# An antibody Fv against a Pseudonocardia ACT domain protein

## The starting design

The starting design is an antibody Fv set against an ACT domain-containing protein from Pseudonocardia sulfidoxydans, possibly a single domain of it. All structures and outcomes here are computed predictions, with no binding measurements behind them.

Target: MTALLSDRAAAPAVTYPSHRRVTAYVAGGLDGVLRVVTMLRGRRYKVRDLSVEVCDGVVESVVSCTVALTADEAALLVERLRRMPAVVSAEQV

Starting Fv: VH: EVQLQQSGVELVRAGSSVKMSCKASGYTFTSGDMNWVKQRPGQGLEWIGYNWPPTDETAYNEKFKGKTTLTVDKSSSTAYMQLRSLTSEDSAVYFCARGADKLNPDILDYWGQGTTLTVSS VL: DIQMTQIPSSLSASLGDRVSISCRASQDIFGALNWYQQKPDGTIKLLIYFASKLHSGVPSRFSGSGSGTDYSLTISNLEQEDIATYFCQQYFSEPLTFGGGTKLEIK

A model of the two together, with the target as the first chain:
């Protein structure tokens, strides 16, 4: 799935940032959510419409946001989220 | 045109400190990170860290933490790197390099000419 | 830290040749890879970002490709001005790390 990011030939196509929805499913309750939000802030992603549903125990919290990114930048963000210890899964919606 | 003009050659004694500069022009200084990179003779490149001028926030490669201090002067559009407790291992060319934009700060699109530092015993 | 291995360390080729330089990451970097050119006078400039995207003003004879852990820079129709050392750099995670470089000479 994520391997498609680098398989495209060097194309001349113009890519513009657009508003893209990203969702992360997060372990560790509020502490896990804080780690995700901190990463987004630290990398200075332009986040809009941030929504968070905090869940304790074995139920995953949900962090969703809209970010102004190109397709390639959005795919990279999703992979960075997937590599965070607190993140169970992430996807672009 | 974007330009990063670095300070001149430094010859300093072991144990002392040095502060080198990188003056930016041709763009809004607060729009991108300022990175620093070390190149020892005949060797590759090592990322030292960056300063984010709007907030003076810094990040360091752990290898250089304690050795270096990165600062900026927004009024003169100048970034500074101070190296302390100099040894022969610090002899290198040091580059400043601009992060391309706030979404891609790790893409170093413009580089200074480099400052050569030689540390004598 | 993500280690970047470049091969070959040096390369000798003729004008007009097509050459390729390999860069391997110690883990998947998902295309977060740049290529830089360092001229003999020491000046450095960006060639390729995000594995395959050409930086503004860079001749189209330069191209980048790859995915996962394996990436390459290709120079078609080699010219005299291409004499330089080439570096890859990953930016998937900090610290940013560079390959050891490939010195290109014209024979």
């Amino acid at each position: 799935m994520t391997a498609l990011l680098s398989d495209r030939a060097a194309a001349p196509a113009v890519t513009y940032p657009s508003h893209r929805r990203v969702t992360a499913y997060v372990a560790g309750g509020l502490d896990g959510v804080l780690r995700v939000v901190t990463m987004l802030r630290g990398r200075r992603y332009k986040v809009r419409d941030l929504s968070v549903e905090v869940c304790d125990g074995v139920v995953e919290s949900v962090v969703s946001c809209t970010v102004a990114l190109t397709a390639d930048e959005a795919a990279l963000l999703v992979e960075r989220l997937r590599r965070m210890p607190a993140v169970v899964s992430a996807e672009q919606v | 045109e974007v330009q990063l003009q670095q300070s001149g050659v430094e010859l300093v004694r072991a144990g002392s400190s040095v502060k080198m500069s990188c003056k930016a022009s041709g763009y809004t200084f607060t729009s991108g990170d300022m990175n620093w990179v070390k190149q020892r003779p005949g060797q590759g490149l090592e990322w030292i860290g960056y300063n984010w001028p709007p907030t003076d926030e810094t990040a360091y490669n752990e290898k250089f933490k304690g050795k270096t201090t990165l600062t900026v002067d927004k009024s003169s559009s100048t970034a500074y790197m101070q190296l302390r407790s100099l040894t022969s291992e610090d002899s290198a060319v040091y580059f400043c390099a601009r992060g391309a934009d706030k979404l891609n700060p790790d893409i170093l699109d413009y580089w200074g000419q480099g400052t050569t530092l030689t540390v004598s015993s | 830290d993500i280690q970047m291995t470049q091969i070959p360390s040096s390369l000798s080729a003729s004008l007009g040749d097509r050459v390729s330089i390999s860069c391997r990451a110690s883990q998947d970097i998902f295309g977060a890879l740049n290529w830089y050119q360092q001229k003999p006078d020491g000046t450095i400039k960006l060639l390729i970002y995000f594995a395959s995207k050409l930086h503004s003003g860079v001749p189209s004879r330069f191209s980048g490709s790859g995915s996962g852990t394996d990436y390459s820079l290709t120079i078609s129709n080699l010219e005299q001005e291409d004499i330089a050392t080439y570096f890859c750099q990953q930016y998937f995670s900090e610290p940013l790390t560079f390959g050891g470089g490939t010195k290109l000479e014209i024979k």

Numbering is sequential along each chain. Binder residues are marked HC (heavy chain) or LC (light chain), and unmarked residues are the target's.

The heavy chain faces a basic patch where a helix runs into a loop. HC Glu57, Asp106 and Asp33 form salt bridges with Arg41, Arg43 and Arg44, respectively, and HC Trp52 rests against Arg44. HC Lys102 lies near Lys46, while HC Asn104 hydrogen-bonds to Glu73.

The light chain covers the helix from Asp72 to Arg83. LC Phe30 lies against Glu79, LC Ala32 against Leu76, and LC Phe50 against Asp72 and Leu76, while LC Lys53 pairs with Asp72. LC Phe92 contacts Leu76, Glu79, Arg80 and Arg83. Backbone hydrogen bonds link it to Arg43 and Arg80, and link LC Tyr91 to Arg80.

Each trial is built on and compared with the reference, the best design up to that point.

## CDR-L2 and CDR-H3

Trial 1, LC F50L, lowers predicted affinity. The phenylalanine in CDR-L2 spans Asp72 and Leu76, whereas leucine reaches only Asp72. The smaller side chain probably leaves some hydrophobic surface uncovered.

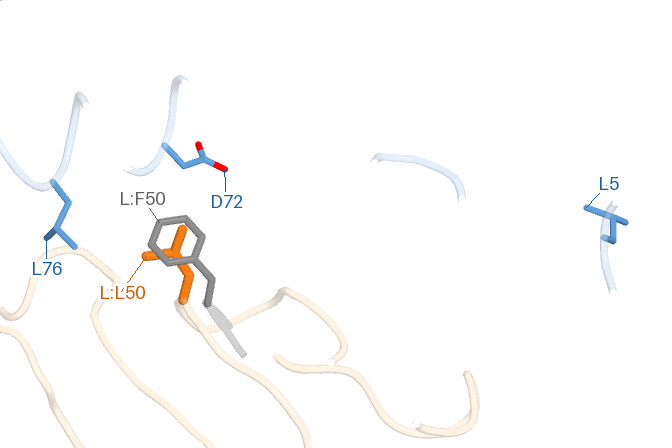
LC F50L near Leu5, Asp72 and Leu76, with the old side chain gray, the new one orange and target residues blue. Only one of the repeated predictions is pictured each time, with dashes for its possible hydrogen bonds; the discussion ignores those that don't recur across predictions.

In trial 2, HC K102T + LC F50S leaves predicted affinity about the same, so the reference stands. Threonine removes a positive charge near Lys46, serine loses the ring's contacts, and the pose shifts. Relief of repulsion may offset lost packing, though the shift makes that uncertain.

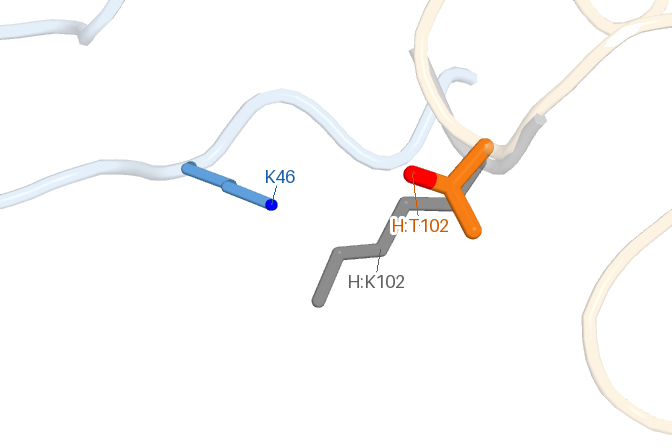
HC K102T with Lys46.

Trial 3, HC L103I + LC G31K, has a positive predicted effect and becomes the reference. HC Leu103 only grazes the target, but isoleucine settles against Tyr45 and Leu69. LC position 31 has no stable contact before or after. The hydrophobic fit is a plausible cause, although neither swap is tested alone.

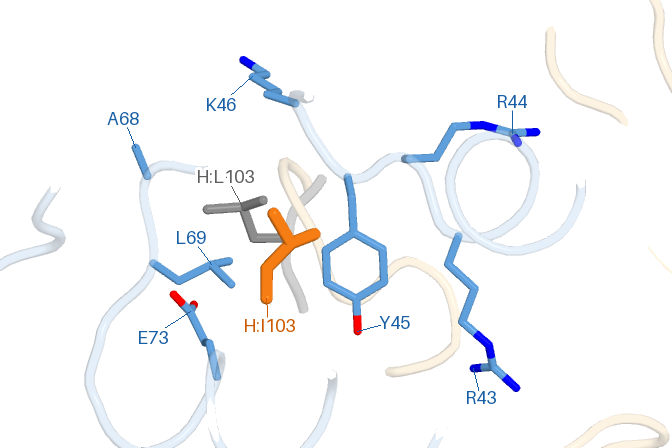
HC L103I among Tyr45, Leu69, Glu73 and neighboring target residues.

## The helical face around Leu76 and Arg80

With LC F30Q + LC F92I, trial 4 gives much lower predicted affinity. Both rings lie against Glu79 in the reference, and LC Phe92 also covers Leu76, Arg80 and Arg83. Without them the Fv has no reliable placement, perhaps because too much packing is removed at once.

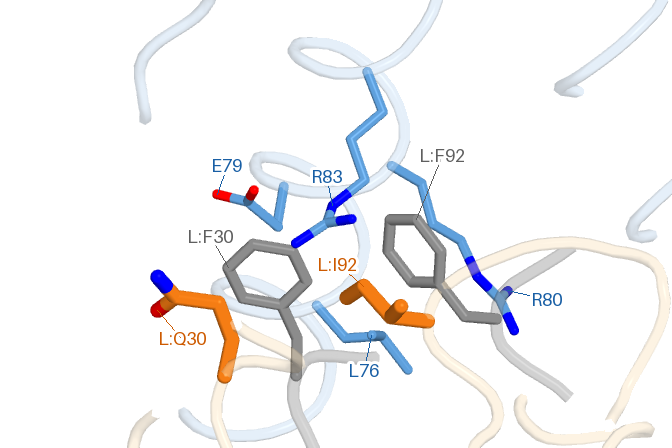
LC F92I and LC F30Q with Leu76, Glu79, Arg80 and Arg83.

HC N104T, in trial 5, is neutral in the prediction and is not kept. By now the asparagine only brushes Glu73, Leu76 and Arg80, and threonine brushes Glu73 alone, so little seems to be at stake. LC Phe50 regains contact with Leu76.

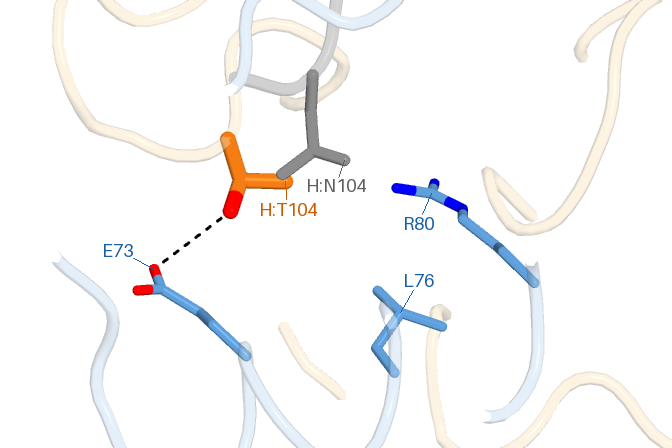
HC N104T near Glu73, Leu76 and Arg80.

Trial 6 combines LC F50P + LC Y91L, and the predicted effect is strongly negative. The original residues pack on Asp72 and make a backbone hydrogen bond to Arg80, respectively, but the variant cannot be placed with confidence. Proline may distort CDR-L2, or leucine may support CDR-L3 less well than a ring.

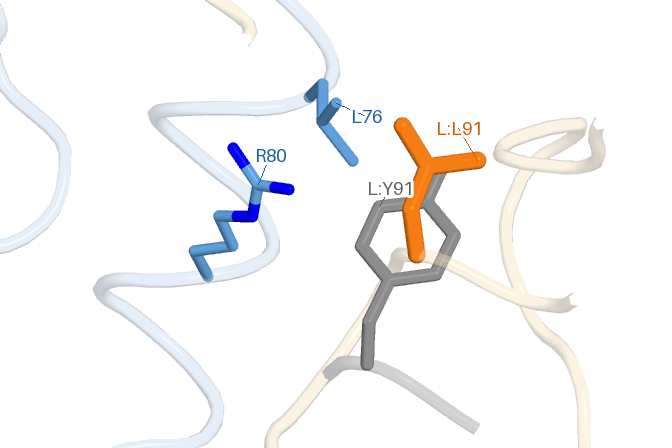
LC Y91L with Leu76 and Arg80.

Predicted affinity is lower for trial 7, HC D33L + LC F92K. Leucine gives up the salt bridge to Arg44. Lysine keeps contact with Leu76 and the backbone bond to Arg80, and forms a salt bridge with Glu79. However, it loses the bond to Arg43 and the packing on both helix arginines, and brings a like charge near Arg83. Either swap could be responsible, and extra contacts from LC Phe30, Lys31 and Phe50 do not compensate.

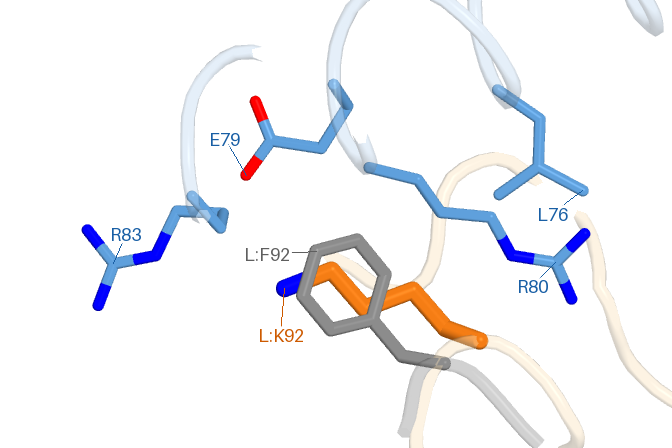
LC F92K with Leu76, Glu79, Arg80 and Arg83.

LC F30E + LC Y91A makes predicted affinity far lower in trial 8. No dependable pose emerges. Glutamate would put a negative charge where the ring meets Glu79, and alanine strips bulk from a residue bonded to Arg80. Both are possible causes.

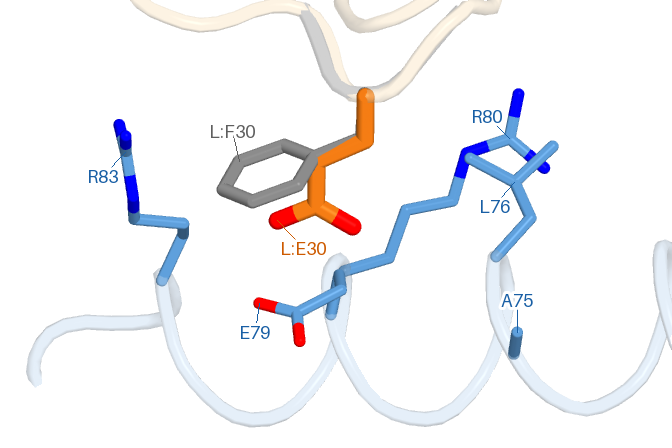
LC F30E laid onto the reference pose, with Ala75, Leu76, Glu79, Arg80 and Arg83.

Trial 9 is LC Y91F alone, which gives higher predicted affinity and is carried forward. Removing the hydroxyl preserves the backbone bond to Arg80, and LC Phe50 gains packing on Glu73 and Leu76. The benefit may be indirect, through a closer seating on the helix.

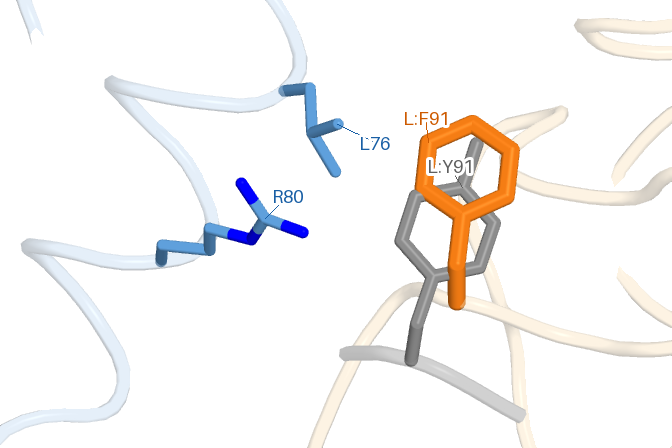
LC Y91F with Leu76 and Arg80.

## The basic patch and the edges of the helix

The predicted effect of trial 10, HC E57V + LC F50V, is sharply negative. Valine cannot reproduce the salt bridge to Arg41 and is probably too short to span Asp72, Glu73 and Leu76. With both sides of the interface altered, the pose becomes unreliable.

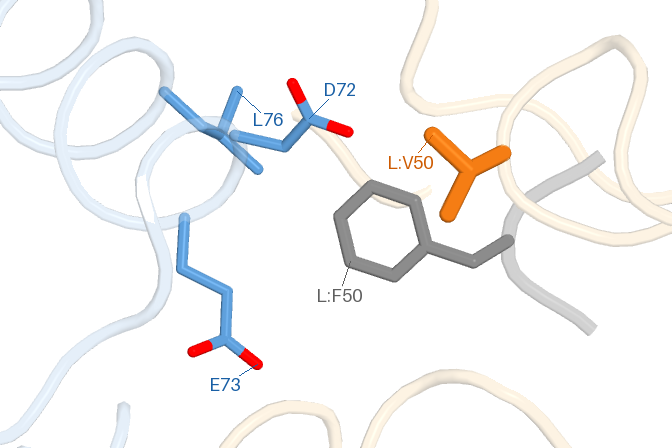
LC F50V with Asp72, Glu73 and Leu76.

Trial 11, HC P105K + LC F30V, raises predicted affinity and replaces the reference. Valine maintains the packing on Glu79, so a ring is not required there, and LC Asp28 gains a backbone hydrogen bond with Arg83. Lysine puts a positive charge near Arg43, which the proline only skimmed. That looks unfavorable, and the contacts do not establish which swap helps.

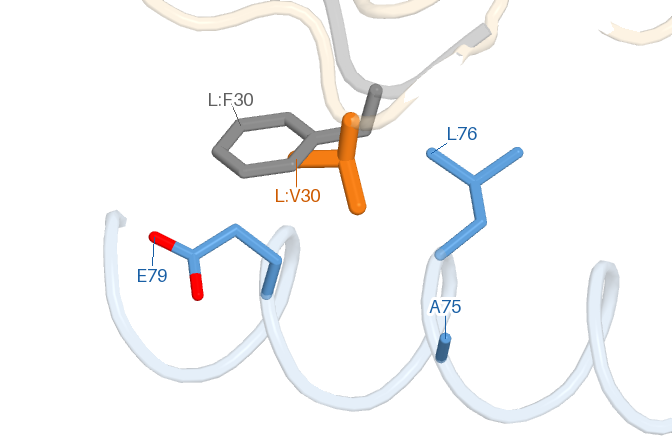
LC F30V with Ala75, Leu76 and Glu79.

For HC L108F in trial 12, predicted affinity is essentially unchanged. Neither side chain at this CDR-H3 position holds a contact with the target, and leucine stays.

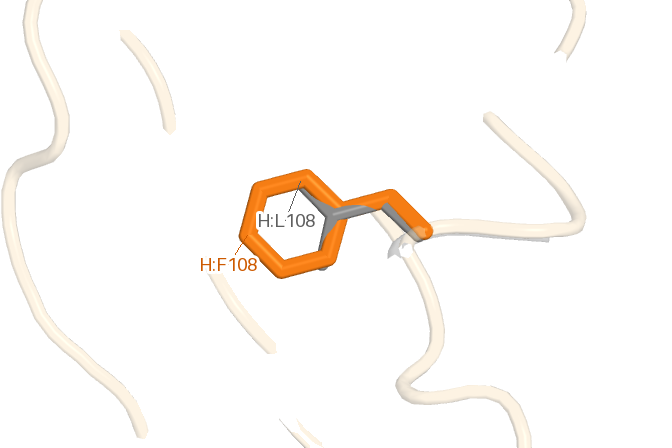
HC L108F, with no target residue close enough to draw.

In trial 13, LC F50N + LC E94G has a large negative predicted effect. Asparagine loses the ring's packing on Asp72, Glu73 and Leu76, while LC position 94 stays marginal to Arg43. HC Ile103 also loses Glu73 and LC Phe91 loses Leu76, although LC Asp28 gains a salt bridge with Arg83. Looser packing along the helix is a likely cause, but glycine could also unsettle CDR-L3.

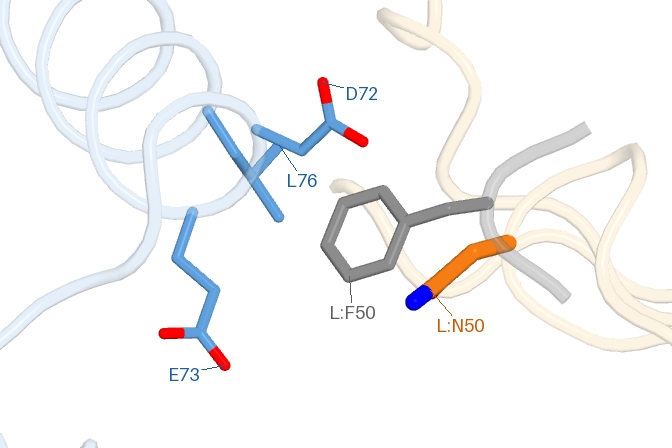
LC F50N with Asp72, Glu73 and Leu76.

## CDR-H2, CDR-H3 and the light-chain contacts

Trial 14, HC D56G, makes no real difference to predicted affinity and is dropped. This CDR-H2 position has no lasting target contact with either residue.

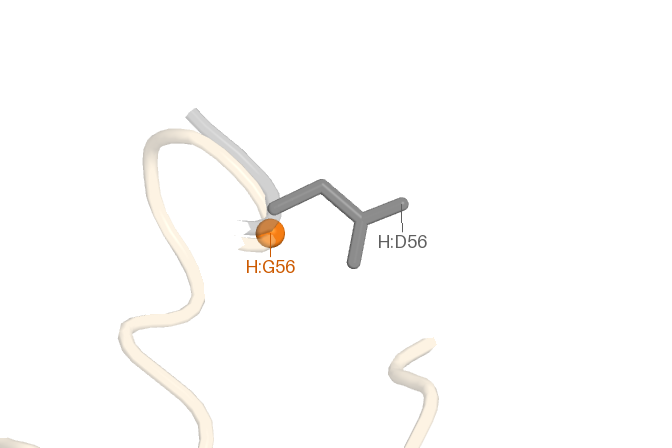
HC D56G, with no target residue within drawing range.

HC W52Q + HC N104K has a negative predicted effect in trial 15. Glutamine still touches Arg44 but offers no aromatic face to its positive charge. Lysine loses the hydrogen bond that HC Asn104 makes to Glu73 in this reference. LC Val30 gains Leu76 and LC Lys31 pairs with Asp72, yet LC Asp28 loses its bond to Arg83 and LC Phe91 its packing on Leu76. The cost cannot be assigned to one swap.

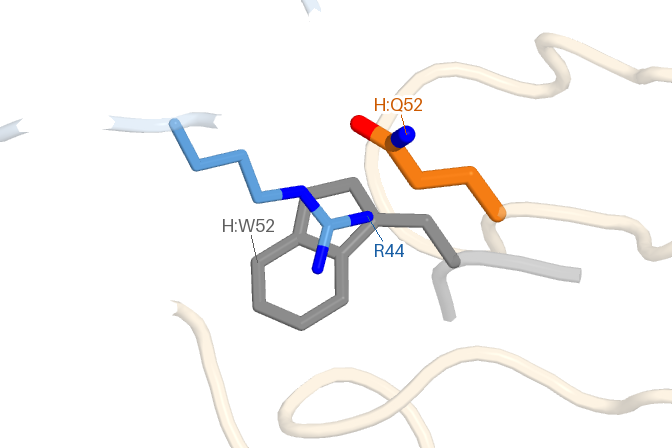
HC W52Q with Arg44.

Predicted affinity is much lower with LC V30D, trial 16. Valine rests on Glu79, whereas the aspartate variant finds no credible pose. Repulsion between carboxylates and the loss of a nonpolar contact are reasonable explanations. The earlier variants carrying glutamine or glutamate here fit a preference for hydrophobic residues, though each includes a second swap.

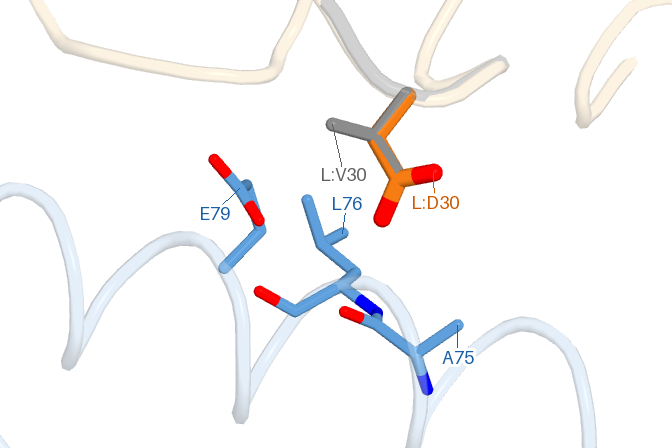
LC V30D laid onto the reference pose, with Ala75, Leu76 and Glu79.

Trial 17 pairs HC K102G + LC F91Y, and its positive predicted effect makes it the reference. Glycine, like the lysine, hardly meets Arg43 and Arg44. The restored tyrosine keeps the backbone bond to Arg80 but loses packing on Leu76, which LC Val30 picks up. HC Lys105 trades its proximity to Arg43 for packing on the equally positive Arg44, and the hydrogen bonds from HC Asn104 and LC Asp28 disappear. Since phenylalanine is favored in trial 9, removing a lysine beside the basic patch is the likelier benefit, but this is not isolated.

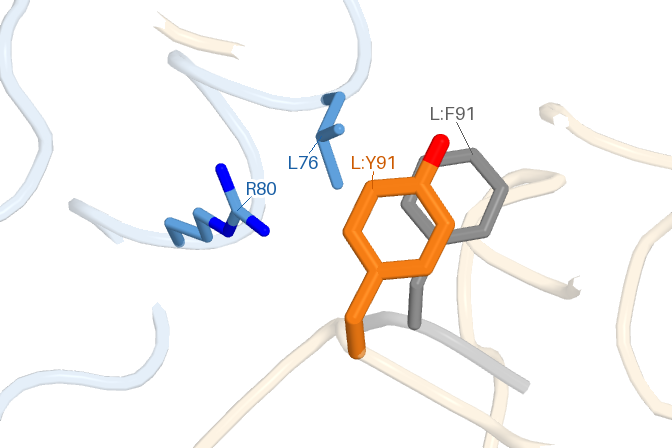
LC F91Y with Leu76 and Arg80.

With HC T55V in trial 18, predicted affinity holds about level and the reference is retained. Threonine has no stable contact, and valine just reaches Arg41. HC Trp52 also gains packing on Arg41, to no evident advantage.

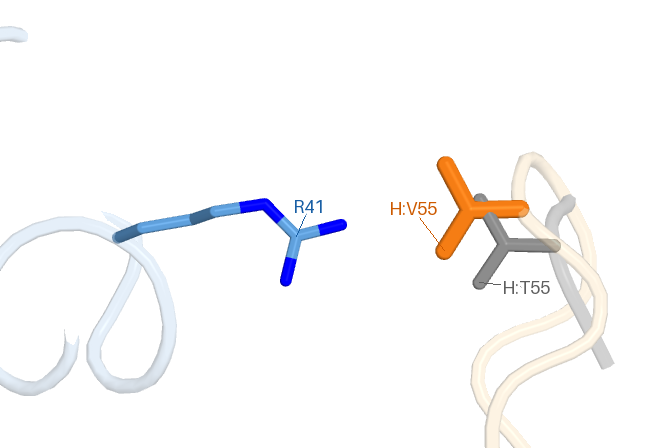
HC T55V with Arg41.

## What the target favors

The best design comes from trial 17, with far higher predicted affinity than the start and a confidently modelled interface. It carries HC K102G + HC L103I + HC P105K + LC F30V + LC G31K, with LC position 91 back to tyrosine.

Final Fv: VH: EVQLQQSGVELVRAGSSVKMSCKASGYTFTSGDMNWVKQRPGQGLEWIGYNWPPTDETAYNEKFKGKTTLTVDKSSSTAYMQLRSLTSEDSAVYFCARGADGINKDILDYWGQGTTLTVSS VL: DIQMTQIPSSLSASLGDRVSISCRASQDIVKALNWYQQKPDGTIKLLIYFASKLHSGVPSRFSGSGSGTDYSLTISNLEQEDIATYFCQQYFSEPLTFGGGTKLEIK

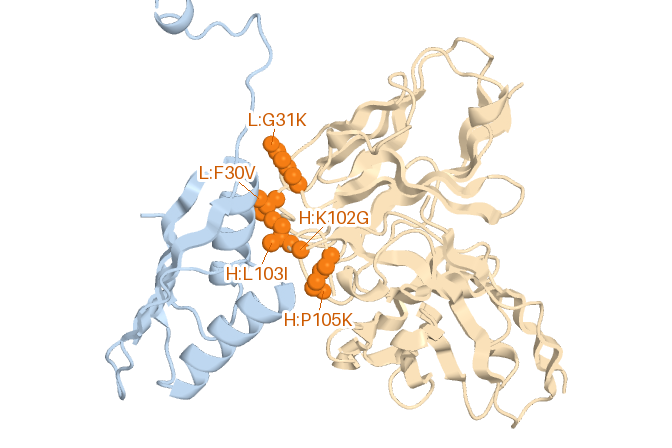
The whole final complex, with the target pale blue, the binder pale orange and side chains that differ from the start as orange spheres.

At the basic patch, the predictions favor keeping acidic HC Asp33, Glu57 and Asp106 opposite the arginines, with aromatic HC Trp52 on Arg44. This rests on contacts and paired swaps, as none is changed alone. The best design also has a small, uncharged residue at HC 102 and hydrophobic HC Ile103 against Tyr45 and Glu73. HC Lys105 shows that a positive charge can be tolerated nearby.

On the helix, the predictions favor nonpolar packing. LC Val30 covers Ala75, Leu76 and Glu79, LC Ala32 meets Leu76, and LC Phe92 spans Leu76 to Arg83. LC 91 does well with either phenylalanine or tyrosine. Phenylalanine is the best-supported choice at LC 50, although one variant with serine holds level in a shifted pose. LC Lys31 ends up paired with Asp72.

The clearest things to avoid are an acid at LC 30, beside Glu79, and removing the rings at LC 50, 91 or 92. The single swaps tried at HC 55, 56, 104 and 108 offer little predicted gain.